# Side-chain recognition between a minibinder and Csm2

The target is the CRISPR system Cms protein Csm2 from Gammaproteobacteria.

Target sequence: MSYQSNQNRTASINLTPIILVTPSAELYDTLAESTAKTIANPAKRGVNKASQLRGFYDELVMWEQRLRQATDIEFNQQLPLIRMINAKVAYAKGRDLVDENYFQLIRHCLNQIKDKETLRNCKLFLEAFMGFYKVYGEK

Starting minibinder: SVEEMTVAELRADPEARRELFVVQNPGLFDRMLDLKDKEPDAELAAVQEEITQGYKKFLEALQ

Here is the predicted structure of the unmutated complex.
């Protein structure tokens, strides 16, 4: 069935290539860039402001720094607290501050965090993303 | 609704636990979002830590 409603239908972000457990050469470069271009072009005005996105990124940076010396046991104890970022982004989406594409991006990335290495890779991807977001995003 | 879930159901559902905590603390989450529209500062970091410690205590209470 190809019939669609008249509601605005923003193209879904393609999350499949964003793999944090086995980072590709493109992950921190062209993939981060294309992702930033997509998130910077929301269907609704006034969503995905850099200040909102930076806040979520900064919190993840804090977790990566805090847990660098953690044992596997200590990391696993903290993982539920890291995953609270998903709920914070969902709350921001409910307030029309971020869109579905950004929510799905963050959930996809955080759901791949299982140890210090994947946390570091998540932070590095979002760092590259935020760097490109300075170019493509509106202030 | 997450507010009607039993403790056993909450223990089995991480997303439901997070949603319940948000529903129980909307002022704290509103404060976080209001501060994010300004440049990040020490006040935003303090609210984020309050959310983290609050959720940690919420999880401990479910044990």
């Amino acid at each position: 069935m190809s019939y669609q409603s008249n509601q605005n239908r923003t193209a879904s972000i393609n999350l499949t290539p964003i793999i944090l457990v086995t980072p590709s050469a493109e992950l921190y470069d062209t993939l981060a860039e294309s992702t930033a271009k997509t998130i910077a072009n929301p269907a609704k005005r006034g969503v995905n402001k850099a200040s909102q996105l930076r806040g979520f990124y900064d919190e993840l940076v804090m977790w990566e720094q805090r847990l660098r010396q953690a044992t596997d046991i200590e990391f696993n104890q903290q993982l539920p607290l890291i995953r609270m970022i998903n709920a914070k982004v969902a709350y921001a989406k409910g307030r029309d501050l971020v869109d579905e594409n950004y929510f799905q991006l963050i959930r996809h990335c955080l759901n791949q965090i299982k140890d210090k290495e994947t946390l570091r890779n998540c932070k590095l991807f979002l760092e590259a993303f935020m760097g490109f977001y300075k170019v493509y995003g509106e202030k | 609704s997450v507010e009607e879930m039993t403790v056993a159901e909450l223990r089995a559902d991480p997303e439901a636990r997070r949603e319940l905590f948000v529903v129980q603390n909307p002022g704290l989450f509103d404060r976080m979002l209001d501060l994010k529209d300004k440049e990040p500062d020490a006040e935003l970091a303090a609210v984020q830590e309050e959310i983290t410690q609050g959720y940690k205590k919420f999880l401990e209470a479910l044990q």

Every structure and outcome here is a computed view of the interface, and none is a laboratory measurement.

## Helix 4 beside target Met84

The first candidate, Y55E+L59M, ranks far lower than the starting design, which remains the parent sequence. Binder Tyr55 originally rests against target Met84, while binder Leu59 only grazes target Pro80 and Leu81. The candidate cannot be placed on the target with confidence. Putting a charge beside a nonpolar surface is a plausible cause, although the two changes are not tested separately.

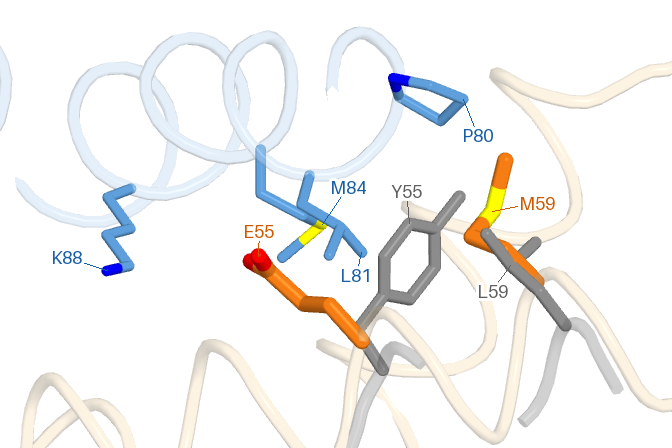
Y55E+L59M is laid onto the parent's pose near target Pro80, Leu81 and Met84, with old side chains gray, new ones orange and target residues blue. Each close-up shows one of several predicted models, with close polar atoms joined by dashes; the text counts only contacts that most of the models share.

## Helix 3 along target Tyr91 and Gln52

L33Q ranks about level with the parent sequence and is not kept. Binder Leu33 lies against target Tyr91, Ala92, Arg95 and Leu97, and its backbone hydrogen-bonds to target Gln52. Glutamine also bonds to Gln52 and keeps all of that packing except with Arg95, suggesting that the site accepts a polar side chain of similar size.

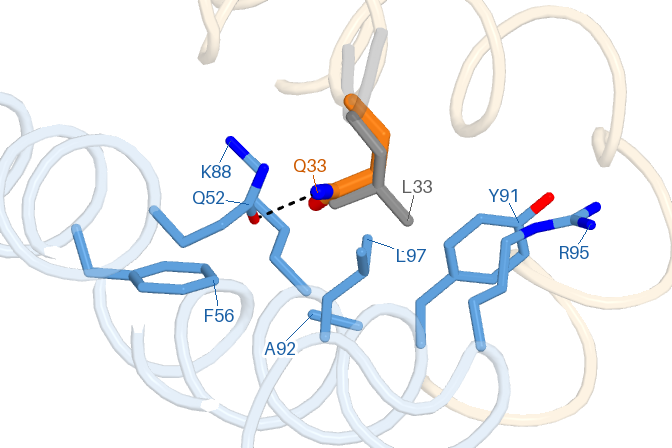
L33Q is shown among target Gln52, Tyr91, Ala92, Arg95 and Leu97.

P26I is expected to help, and this candidate becomes the parent sequence. The backbone hydrogen bond from binder Pro26 to target Tyr91 disappears, and isoleucine only brushes the ring. Farther along the helix, binder Asp34 gains a salt bridge with target Arg95. The direct contacts do not explain the gain, though removing proline may let the helix settle differently.

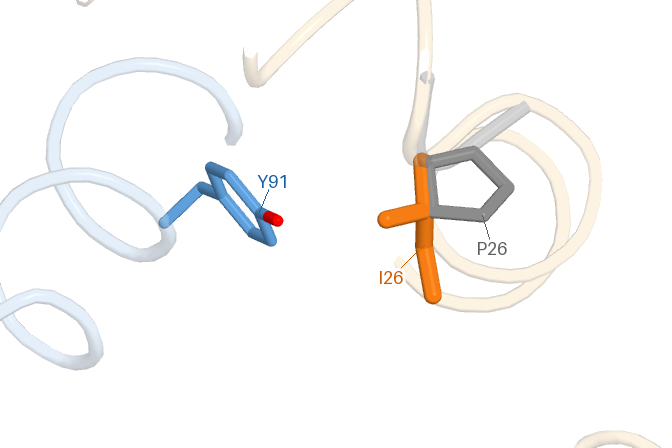
P26I is shown beside target Tyr91.

F29M+A42E is superior by the score, and both changes are carried forward. Binder Phe29 touches target Met84, Lys88 and Tyr91, whereas methionine reaches only Tyr91. However, binder Val22 now meets target Ala87, and binder Ile26 settles against Tyr91, so the flexible side chain may let its neighbors approach. Binder position 42 makes no lasting contact in either form, but it may still contribute.

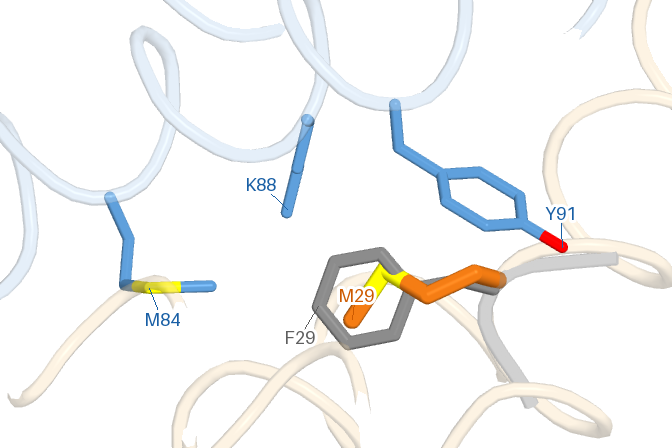
F29M is shown with target Met84, Lys88 and Tyr91.

With D30E the ranking is essentially unchanged, and the parent sequence stays. Either acid at binder position 30 packs against and hydrogen-bonds to target Tyr91 while pairing with target Arg95, so the extra methylene appears to matter little. New hydrogen bonds from binder Gln48 to target Glu59 and Lys88 bring no evident advantage.

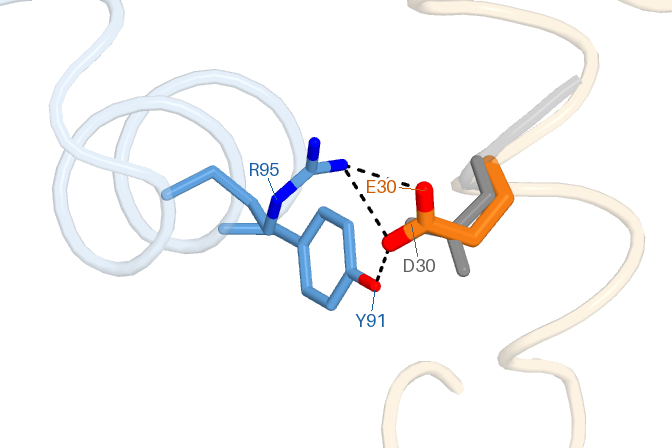
D30E is shown next to target Tyr91 and Arg95.

L33Y is expected to hurt greatly and is set aside. Tyrosine keeps the contacts of binder Leu33, reaches target Phe56 and hydrogen-bonds to the backbone of target Lys88. Meanwhile binder Met29 gains contact with Lys88 and binder Ile51 loses it. The large ring may crowd the site and disturb neighboring packing, a reminder that added contacts need not mean a better fit.

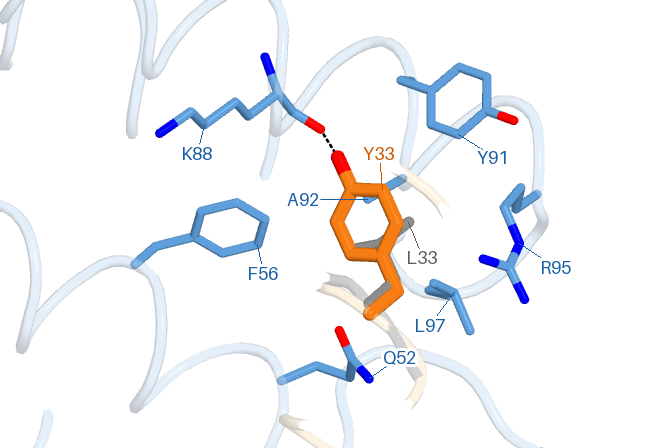
L33Y is shown among target Gln52, Phe56, Lys88, Tyr91 and Leu97.

K36Q ranks higher and joins the parent sequence. Binder Lys36 lies against target Gln52 and Gly55. Glutamine preserves this packing and adds a hydrogen bond to Gln52 and a backbone hydrogen bond to target Ser51, while binder Asp37 gives up its own bond to Gln52. A neutral amide, able both to donate and to accept hydrogen bonds, may suit this spot better than a positive charge.

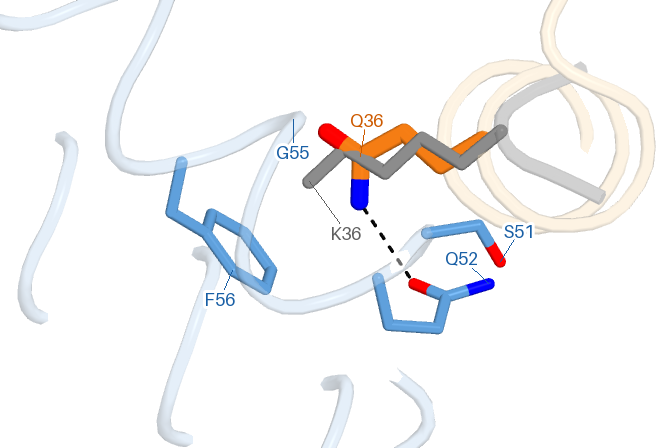
K36Q is shown with target Ser51, Gln52, Gly55 and Phe56.

M29F+Q36M is comparable by the score and is not adopted. Binder Phe29 regains target Met84 and Lys88, but the contacts of binder Val22 with target Ala87 and binder Ile26 with target Tyr91 vanish again. Binder Met36 trades the hydrogen bond to target Gln52 for packing against target Phe56. The two effects could be small or could cancel.

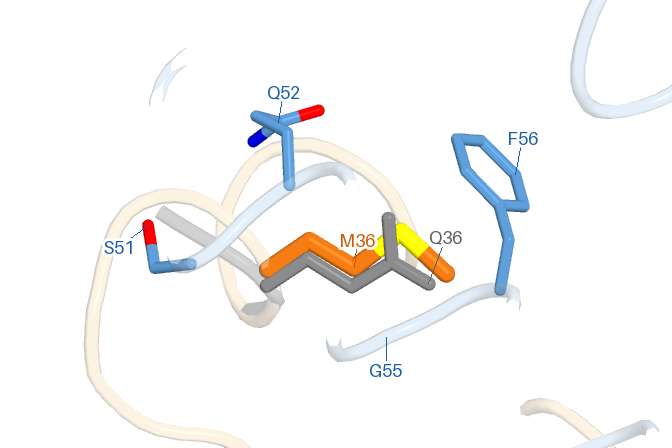
Q36M is shown beside target Ser51, Gln52, Gly55 and Phe56.

The candidate L33I+E49L is inferior by the score and is dropped. Isoleucine, which branches closer to the backbone than leucine, loses contact with target Ala92. On helix 4, binder Glu49 forms a salt bridge with target Arg66, whereas its replacement finds no steady partner. Either loss could account for the decline.

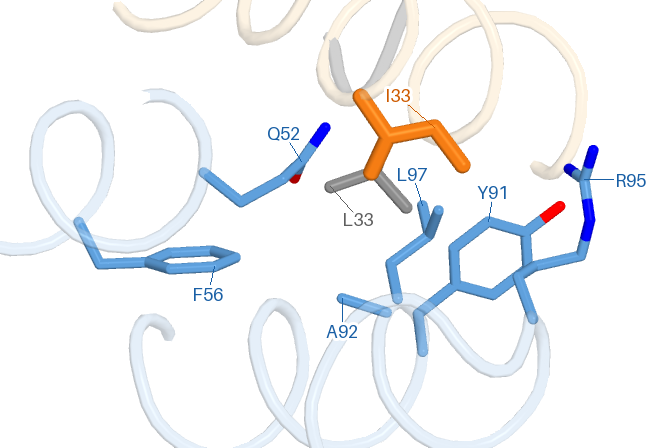
L33I is shown among target Gln52, Tyr91, Ala92, Arg95 and Leu97.

## Helices 1 and 2

A12K is expected to make little difference, and the parent sequence is retained. Neither alanine nor lysine at this helix 1 position keeps in touch with the target, which fits the outcome. Binder Asp37 recovers its hydrogen bond to target Gln52 without apparent benefit.

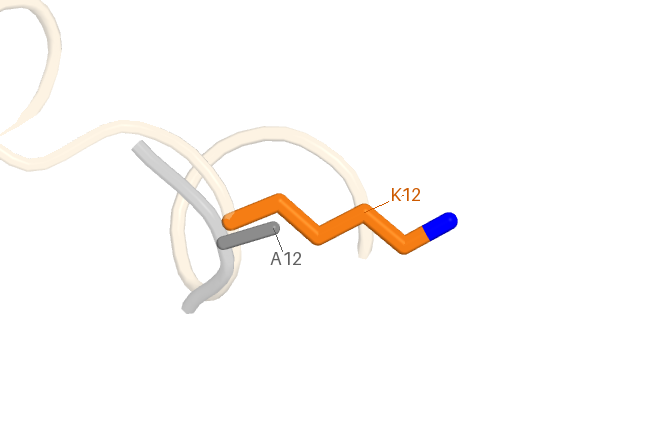
A12K is shown with no target residue near enough to draw.

F21I ranks far lower and is discarded. Binder Phe21, on helix 2, leans on target Met84, but with isoleucine no reliable binding arrangement is predicted. Aromatic rings pack well against methionine's polarizable sulfur, and a shorter, branched side chain may fail to fill the same space. Hydrophobicity alone seems insufficient here.

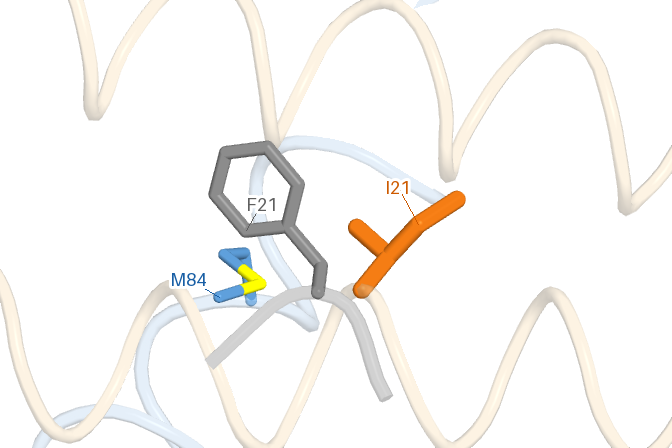
F21I is laid onto the parent's pose beside target Met84.

## Helix 4 across target Trp63, Leu81 and Lys88

D37N+T52M is expected to hurt, so neither change is kept. Binder Asp37 forms a salt bridge with target Lys49, which asparagine replaces with a backbone hydrogen bond to Lys49 and a hydrogen bond to target Gln52. Binder Met52 meets target Trp63 and Leu81, just as threonine does, while binder Gln48 parts from target Glu59. The lost charge pair or the added bulk may be responsible.

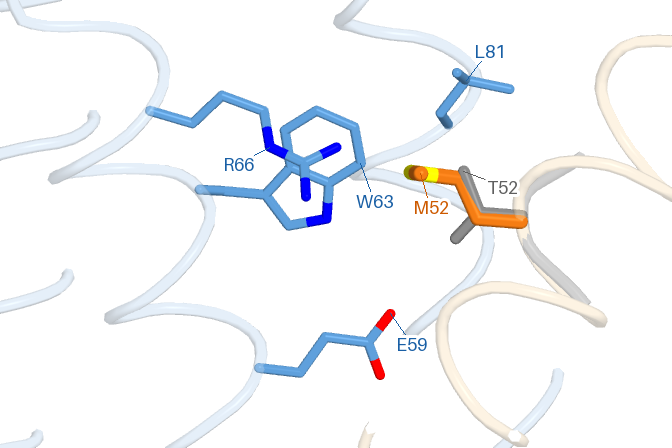
T52M is shown with target Glu59, Trp63, Arg66 and Leu81.

By the score, I26Y+I51Q is far inferior, and the parent sequence stands. Binder Tyr26 only skims target Tyr91, where isoleucine packs steadily. Binder Gln51 maintains contact with target Lys88 and adds a hydrogen bond to it. Farther away, binder Arg18 loses target Arg83 and Met84, and binder Glu15 loses its salt bridge with target Arg107. This suggests a broader shift that cannot be assigned to either change alone.

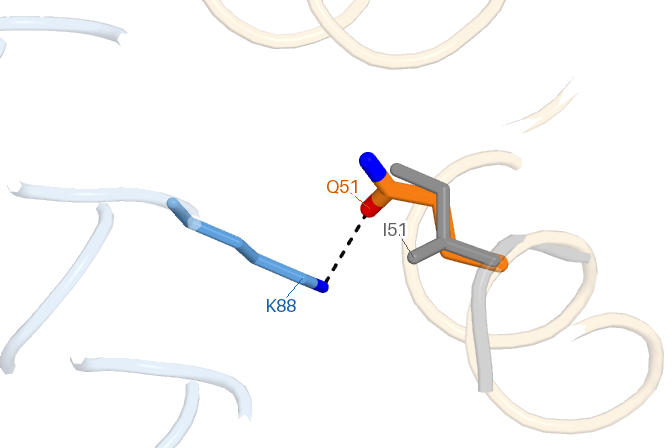
I51Q is shown next to target Lys88.

V7F+T52F ranks lower and is left behind. Binder position 7, on helix 1, has no steady target contact before or after. Binder Phe52 keeps target Trp63 but leaves target Leu81 for Glu59 and Met62, and binder Gln48 again loses Glu59. The ring may be too large for threonine's niche, although an effect of Phe7 cannot be excluded.

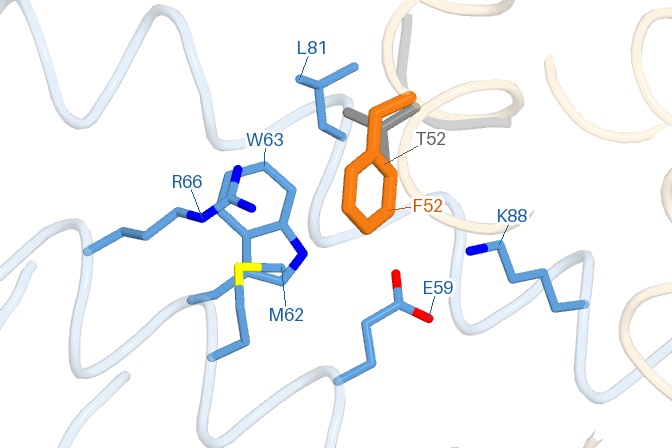
T52F is shown among target Glu59, Met62, Trp63 and Leu81.

## Helices 3 and 4 and their connecting loop

P40A is superior by the score and enters the parent sequence. This binder loop position has no lasting target contact with either side chain. Nearby, binder Gln36 gains packing against target Phe56 and loses its backbone hydrogen bond to target Ser51. Releasing proline's constraint may let the end of helix 3 adjust, but the contacts do not establish a cause.

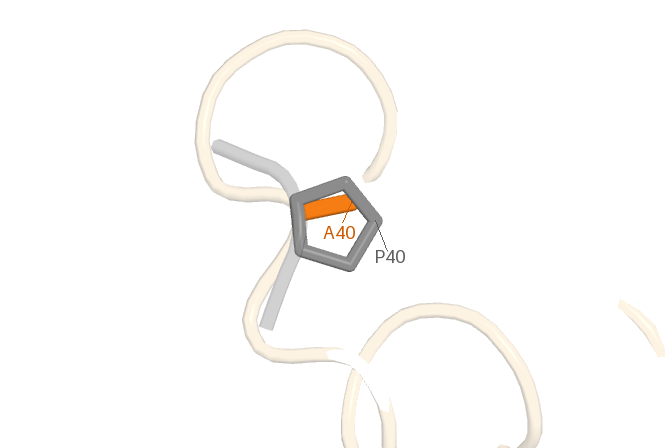
P40A is shown with no target residue close enough to include.

Y55K is expected to hurt severely and is not taken forward. Like binder Tyr55, lysine touches target Met84, and it also reaches target Leu81. Yet binder Arg18 loses its packing against target Arg83, Met84 and Ala87. A charged, flexible chain appears to be a poor substitute for the ring on this nonpolar patch, consistent with the earlier candidate containing Y55E.

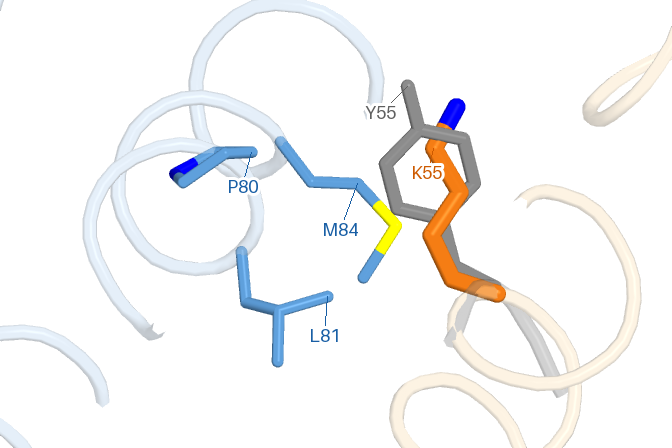
Y55K is shown with target Pro80, Leu81 and Met84.

I26F+Q36Y ranks lower, leaving the parent sequence in place. Binder Phe26 still meets target Tyr91. Binder Tyr36 keeps the packing against target Gln52, Gly55 and Phe56 but lacks glutamine's hydrogen bond to Gln52. Binder Glu39, Gln48 and Ile51 lose target Ser51, Glu59 and Lys88, respectively, so one or both rings may displace the adjoining loop and helix.

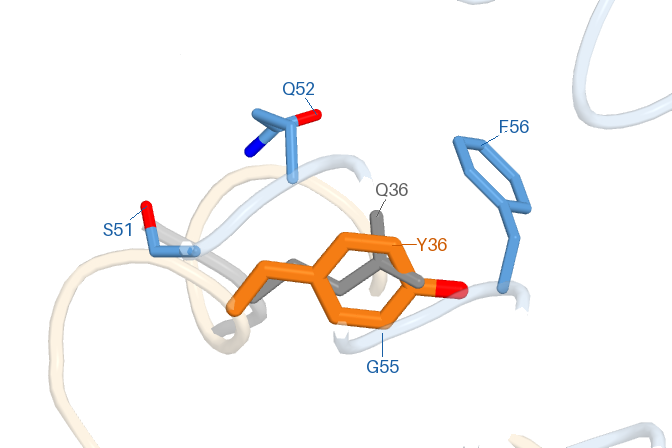
Q36Y is shown beside target Ser51, Gln52, Gly55 and Phe56.

## The interface as a whole

The best design overall carries P26I+F29M+K36Q+P40A+A42E. It ranks far higher than the starting design, and its interface is predicted with confidence.

Final sequence: SVEEMTVAELRADPEARRELFVVQNIGLMDRMLDLQDKEADEELAAVQEEITQGYKKFLEALQ

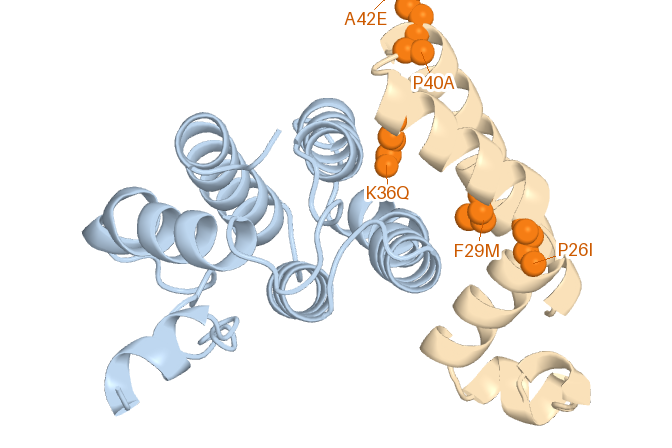
The final complex is shown with the target pale blue, the binder pale orange and the side chains that differ from the start as orange spheres.

The predictions favor aromatic rings at binder positions 21 and 55 against target Met84. Around target Tyr91, they favor medium-sized nonpolar side chains, as in binder Ile26, Met29 and Leu33, though Met29 is never tested alone and glutamine is tolerated at 33. Either aspartate or glutamate at binder position 30 serves to pair with target Arg95. Near target Gln52, glutamine is preferred to lysine at binder position 36, and alanine to proline at loop position 40.

With less certainty, because the evidence comes from paired changes, the predictions favor keeping binder Asp37 and Glu49 opposite target Lys49 and Arg66, binder Ile51 against target Lys88, and the small binder Thr52 against target Trp63 and Leu81. Similar evidence argues against rings at binder positions 26 and 36. The binder substitutions that the predictions most clearly disfavor are isoleucine at 21, tyrosine at 33 and a charged residue such as lysine at 55.